Designing a nanobody against ribosomal silencing factor RsfS

The target is RsfS from Chloroflexota, a member of a protein family that keeps ribosomal subunits from joining. The site is a mixed surface of strands, loops and helices, with aromatic side chains alongside charged ones.

Target sequence: MLIIVVLKINNHLIDQIIEIAESKQASDLILLDVSPDCDFADLFIIMSAETKRQIKSILDDIMIELKKNGLDKRRVDGDNTLEWVVIDYGDLIVHIFDEKNREKYSIENVWGKSKEIVRIQ

Starting nanobody: QVQLQESGGGLVQAGGSLRLSCAVSGILVSRSLVYWYRQAPGKQRELVAIIYGNGGTTYADSAKGRFTISRDNTKNTVYLQMDNLKPEDTAVYYCNAKQKYDDYWGQGTQVTVSS

Predicted starting complex, target first:
Amino acid sequence: MLIIVVLKINNHLIDQIIEIAESKQASDLILLDVSPDCDFADLFIIMSAETKRQIKSILDDIMIELKKNGLDKRRVDGDNTLEWVVIDYGDLIVHIFDEKNREKYSIENVWGKSKEIVRIQ
Amino acid sequence: QVQLQESGGGLVQAGGSLRLSCAVSGILVSRSLVYWYRQAPGKQRELVAIIYGNGGTTYADSAKGRFTISRDNTKNTVYLQMDNLKPEDTAVYYCNAKQKYDDYWGQGTQVTVSS
């Protein structure tokens, strides 16, 4: 029986994502509890990066590290352009924006009942 | 039991407009994450727009200023209004709805923009 299929996001894996992002100089990182507002996820992690190489590096290291801990992504979108990348882990959605798209959309501001858990500049 | 049906595609001249619809049954669009994607021949599928359960929206660069995602909760339908269409917008357009570990896809609708 492959138990890994039922492994869910947890605080350890969230901490690892944040550590990866910080080590690769991601900016304006927000961990947001969206569970009051929706049925599609519990958590968002939203961050910005300056270059396509930086975005690719963050994306790859997140996927590698979480897979080592038994959690594979369900879907990745935007990895062909590296301007806005979305990684779907079921309960958690990770958003990696370039700086122009982060500022224009301000995705974190559209969640009225959501609770900001972490903010790192 | 969850079904997504796209409609509204067709042939249109450059500079024209189309409105795509994604009619959804089996889940509520007001609590779902709904995407529009497109895929042109020989290219990878690309994200166009997202509408979140709370009504928030996000757009890919290729869609900004020309496309608008919206929804009608009473009809349980998500729309993509496409204005100022260009030949490079030619693609099959798909809607997708996500609920944590489940993804539901429509069959797609063809959009063809002639010069």

Numbering runs sequentially along each chain, without an antibody scheme. All structures, and all verdicts on whether binding rises, falls or holds, are computed rather than measured. Each design makes one substitution in the template, meaning the best nanobody so far.

1. R31K changes CDR1, where Arg31 rests against the target's Cys38 and Asp39, holding Asp39 by a salt bridge and a backbone hydrogen bond. The predicted consequence is impaired binding. No reliable pose emerges. Charge alone appears insufficient, perhaps because lysine lacks arginine's reach and broad hydrogen-bonding head.

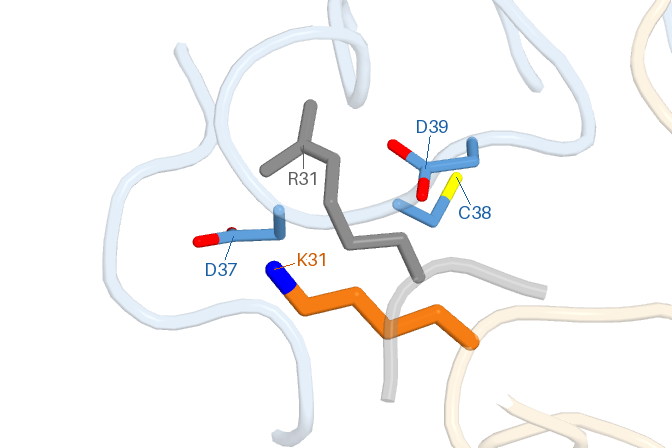
R31K beside the target's Asp37, Cys38 and Asp39, with the old side chain gray, the new one orange and target residues blue. Each close-up shows one of several predicted models, with close polar atoms joined by dashes; some don't hold up in repeat predictions, and the text doesn't count them.

2. D103K reverses a charge in CDR3. Asp103 pairs with the target's Arg75 but also lies near its Asp88. The predicted effect on binding, judged against the template, is a large reduction. The model cannot place this variant with confidence. Trading attraction to Arg75 for repulsion probably outweighs any relief near Asp88.

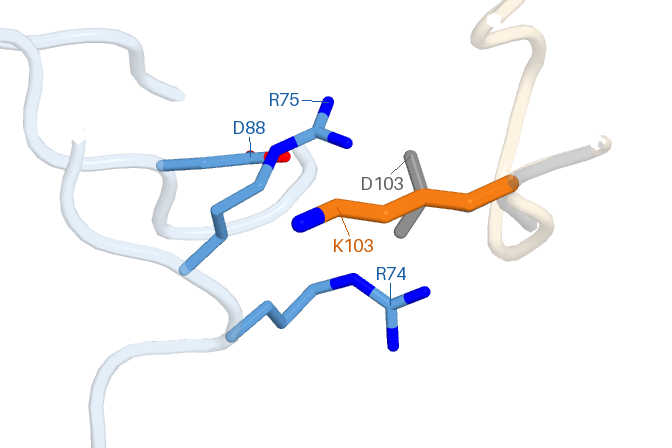
D103K with the target's Arg74, Arg75 and Asp88.

3. Y59D alters CDR2, where Tyr59 leans on the target's Tyr105 and hydrogen-bonds to it through the backbone. As modelled, this is likely a better binder than the template. Asp59 keeps both contacts and adds another hydrogen bond to Tyr105, suggesting that a small acceptor serves better here than a ring. Y59D is carried forward.

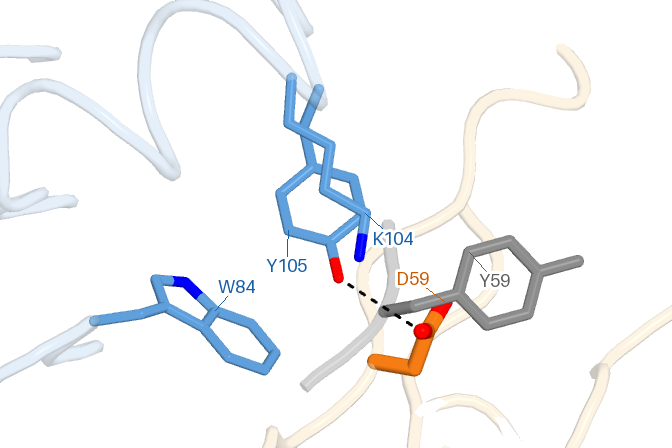
Y59D with the target's Trp84, Lys104 and Tyr105.

4. K100R replaces a CDR3 lysine that touches the target's Phe40 and Ala41, bridges to Asp42 and Asp91, and makes backbone hydrogen bonds with Phe40 and Arg74. In the model, complex formation seems unaffected. Arg100 preserves all this and adds hydrogen bonds to the backbone of Asp39 and Ala41. Either cation apparently satisfies this acidic patch, and Lys100 stays.

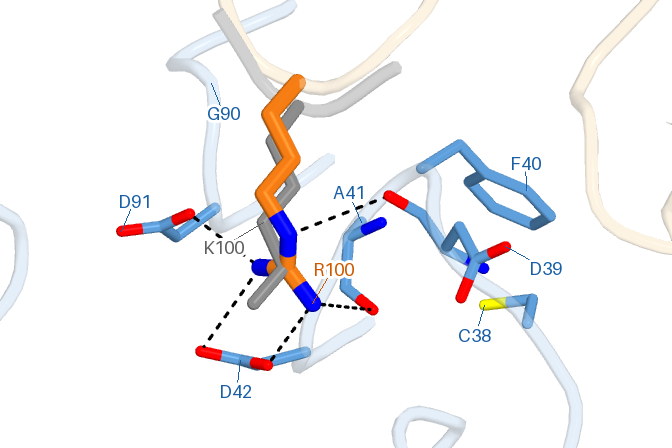
K100R among the target's Asp39, Phe40, Ala41, Asp42 and Asp91.

5. Y52R removes a CDR2 ring nestled among the target's Phe44, His95, Ile107 and Trp111. The modelled variant is seemingly a much weaker binder. It has no dependable pose. Burying a charge in this largely hydrophobic pocket is probably costly, as is giving up the ring's packing.

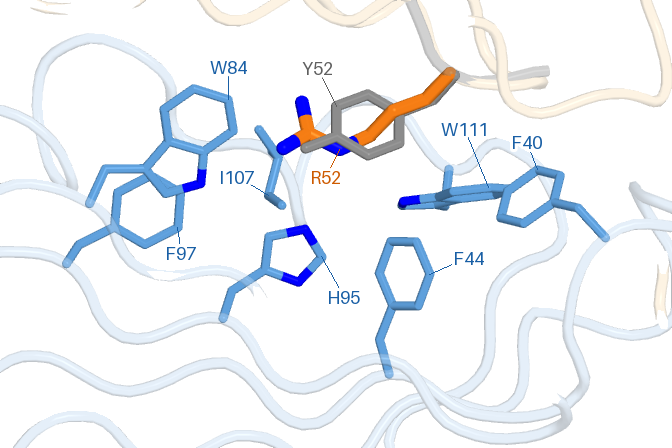
Y52R with the target's Phe44, His95, Ile107 and Trp111.

6. T57S trims a methyl group from CDR2, where Thr57 only grazes the target's Tyr105 and Ile107. No net effect on binding is expected. Ser57 still brushes Tyr105, so the methyl probably contributes little. The template keeps Thr57.

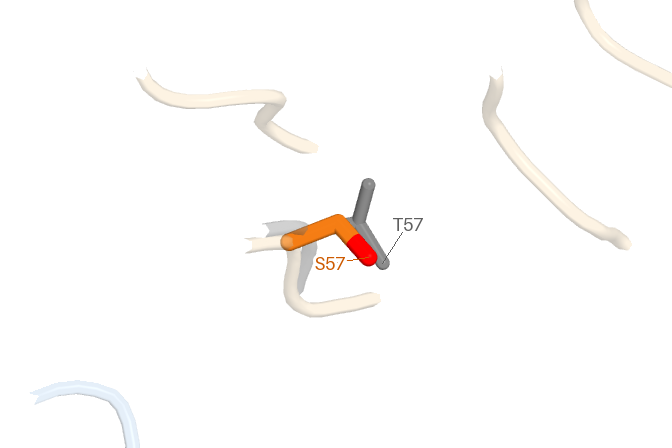
T57S, with no target residue near enough to be drawn.

7. Q99Y puts a ring in CDR3, where Gln99 makes only glancing contact with the target's Asp39 and Phe40. The computed effect is a steep drop in binding. No convincing complex forms, which such light contacts do not explain. Tyrosine might disturb the loop that positions the binder's Lys98 and Lys100.

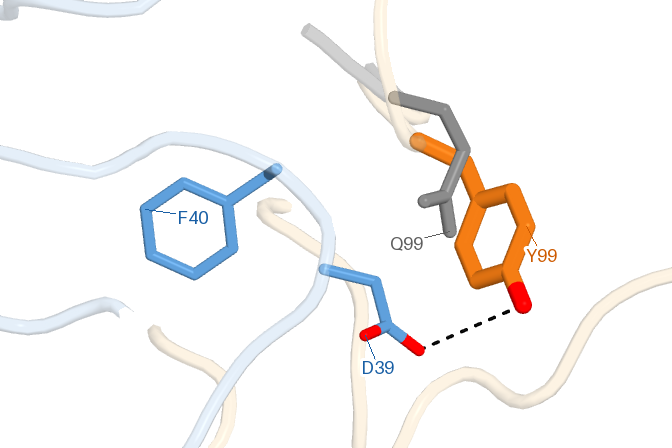
Q99Y near the target's Asp39 and Phe40.

8. S32R lengthens a CDR1 residue that just skims the target's Phe40. The result is expected to be a poorer binder than the template. Arg32 gets within reach of Asp39 and Phe40 but forms no salt bridge. It may add bulk without earning a useful interaction.

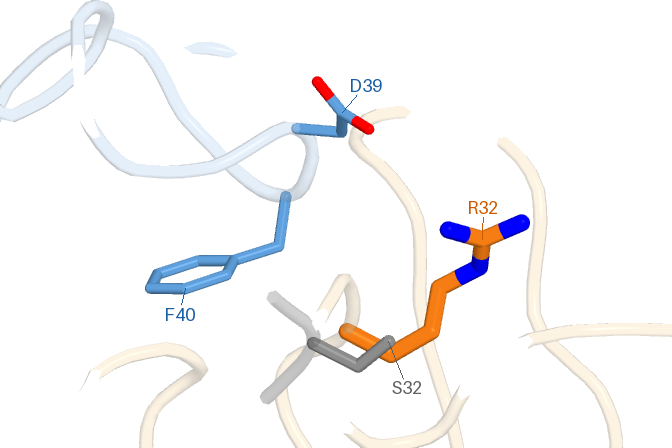
S32R near the target's Asp39 and Phe40.

9. Y52V puts a small hydrophobe in place of the ring that contacts the target's Phe44, His95, Ile107 and Trp111. Relative to the template, this is predicted to disfavor complex formation. Val52 reaches only Trp111. Elsewhere the binder's Tyr37 loses a hydrogen bond to Arg75, Leu47 leaves Asp77, and Asn54 stops packing against Val110. Valine probably underfills the pocket, though it is tolerated better than arginine.

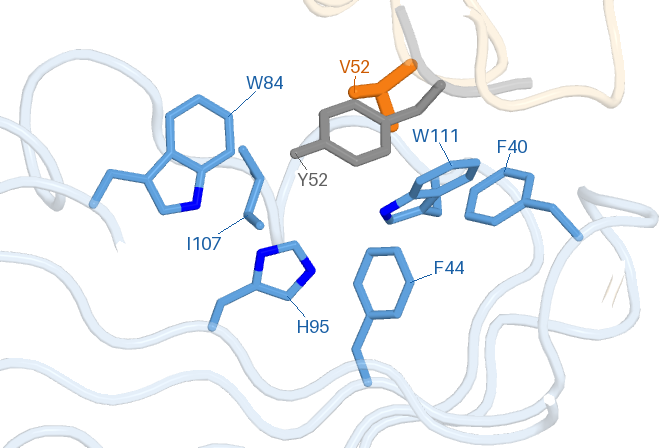
Y52V with the target's Phe44, His95, Ile107 and Trp111.

10. S32Y swaps the serine at the edge of the target's Phe40 for an aromatic residue. In the model, this variant looks far weaker as a binder. Its pose is uncertain. With both arginine and tyrosine faring worse than serine, position 32 seems to need a small side chain.

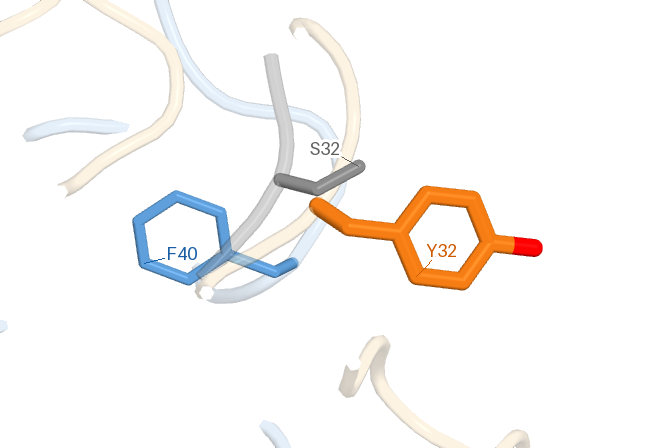
S32Y next to the target's Phe40.

11. R31Y replaces the arginine that lies against the target's Cys38 and ion-pairs with Asp39. Severe impairment of binding is predicted. The variant finds no trustworthy placement. Tyrosine cannot form the salt bridge, and since lysine also falls short, both arginine's charge and its shape probably matter.

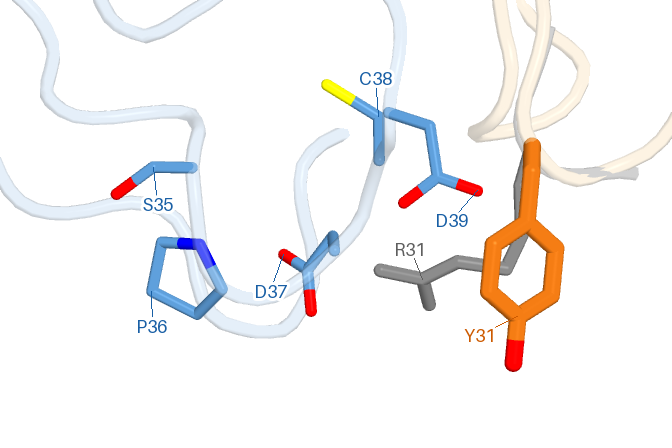
R31Y with the target's Asp37, Cys38 and Asp39.

12. T58M extends a CDR2 residue that sits against the target's Trp84 and Tyr105. The predicted effect, judged against the template, is an improvement. Met58 retains both neighbours and also contacts Phe97 and Ile107. Its flexible, nonpolar chain plausibly fills this hydrophobic patch more completely. T58M joins Y59D in the template.

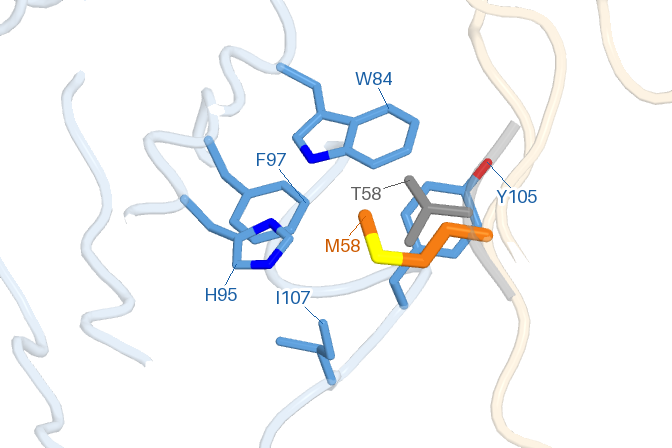
T58M among the target's Trp84, Phe97, Tyr105 and Ile107.

13. Y101K changes a CDR3 tyrosine that packs against the target's Lys8, Arg74, Gly90 and Asp91, with hydrogen bonds to Asp91 and, through its backbone, to Arg74. This design is predicted to bind less well than the template. Lys101 keeps only the backbone bond, and the binder's Lys100 loses its backbone bond with Phe40. The ring probably steadies the loop, whereas lysine brings positive charge toward two basic target residues.

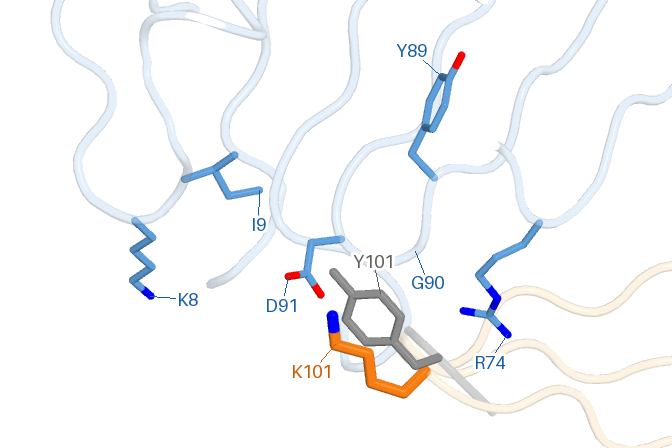
Y101K with the target's Lys8, Arg74, Gly90 and Asp91.

14. Y35K replaces a CDR1 ring that rests on the target's Arg75. The prediction is that this strongly favors complex formation. Lys35 forms a salt bridge with the target's Asp77, which apparently outweighs the like charge of Arg75. The surroundings adjust too: the binder's Trp105 now packs against Arg75 and its Asp61 against Glu83, while Asn96 loses its hydrogen bond to Arg75 and Tyr52 leaves Ile107. Y35K is carried forward.

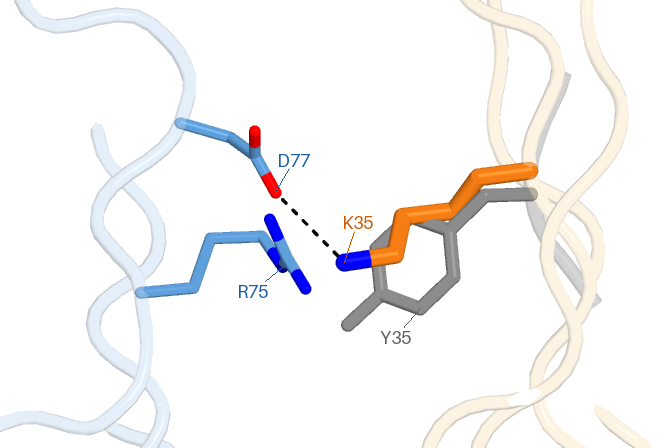
Y35K with the target's Arg75 and Asp77.

15. L33Q makes a CDR1 position polar where Leu33 packs against the target's Phe40. Modelled with the target, the variant appears to bind far more weakly. Gln33 still touches Phe40, but an amide is probably a poor partner for that ring. The binder's Tyr52 regains Ile107 but loses a hydrogen bond to His95, while Asp61 and Gln99 lose their packing against Glu83 and Asp39, respectively.

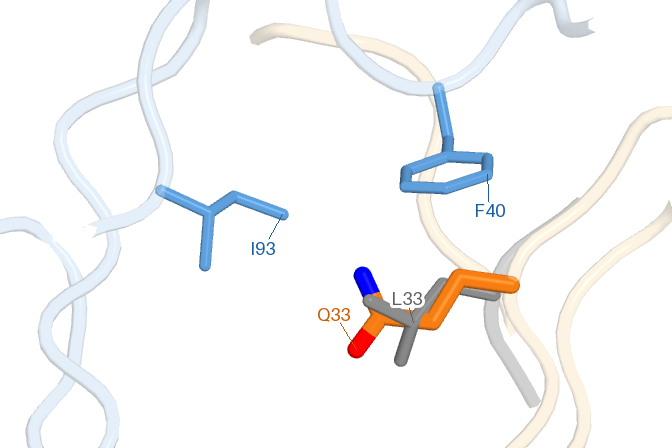
L33Q with the target's Phe40 and Ile93.

16. L33V shortens the same leucine on the target's Phe40 while keeping it nonpolar. A large loss of binding is predicted. Val33 makes no consistent target contact, and the nanobody adopts a different pose. Together with glutamine, this suggests that the position needs both leucine's reach and its hydrophobicity.

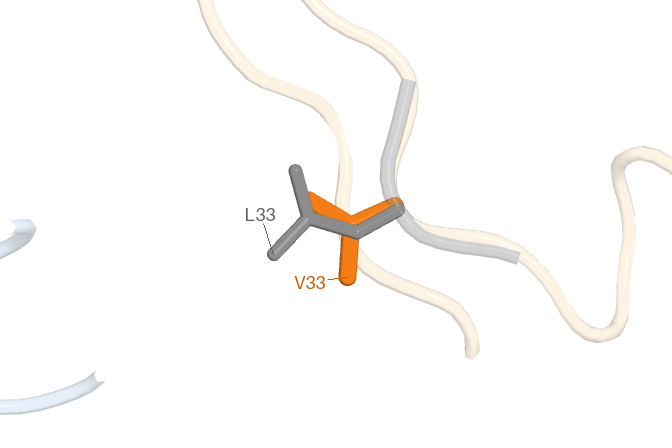
L33V, with no target residue close enough to be shown.

The best design combines Y35K, T58M and Y59D. It has a confidently modelled interface and is predicted to bind far better than the starting nanobody.

Final nanobody: QVQLQESGGGLVQAGGSLRLSCAVSGILVSRSLVKWYRQAPGKQRELVAIIYGNGGTMDADSAKGRFTISRDNTKNTVYLQMDNLKPEDTAVYYCNAKQKYDDYWGQGTQVTVSS

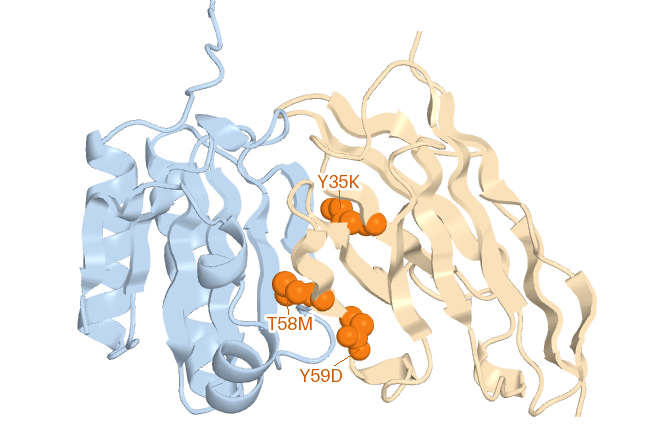
The whole final complex, with the target pale blue, the binder pale orange and the side chains changed from the start as orange spheres.

Against this target, the predictions favor well-fitted nonpolar contacts surrounded by matched charges. The binder's Leu33 covers the target's Phe40, its Tyr52 fills the pocket by Phe44, His95 and Trp111, and its Met58 spans Trp84, Phe97, Tyr105 and Ile107. A ring at binder position 101 suits the surface around Gly90.

Among polar contacts, the models favor arginine at binder position 31 for the target's Asp39, lysine at 35 for Asp77, and lysine or arginine at 100 for Asp42. Aspartate suits position 59, beside the target's Tyr105, and position 103, near Arg74 and Arg75. The binder's Lys98 pairs with Asp88 but is untested, while position 57 accepts threonine or serine.

The predictions argue against shrinking the side chains at binder positions 33 and 52, glutamine at 33, and positive charge at 52, 101 or 103. They also disfavor bulky replacements at 32 and 99, even though the original residues there have little contact with the target.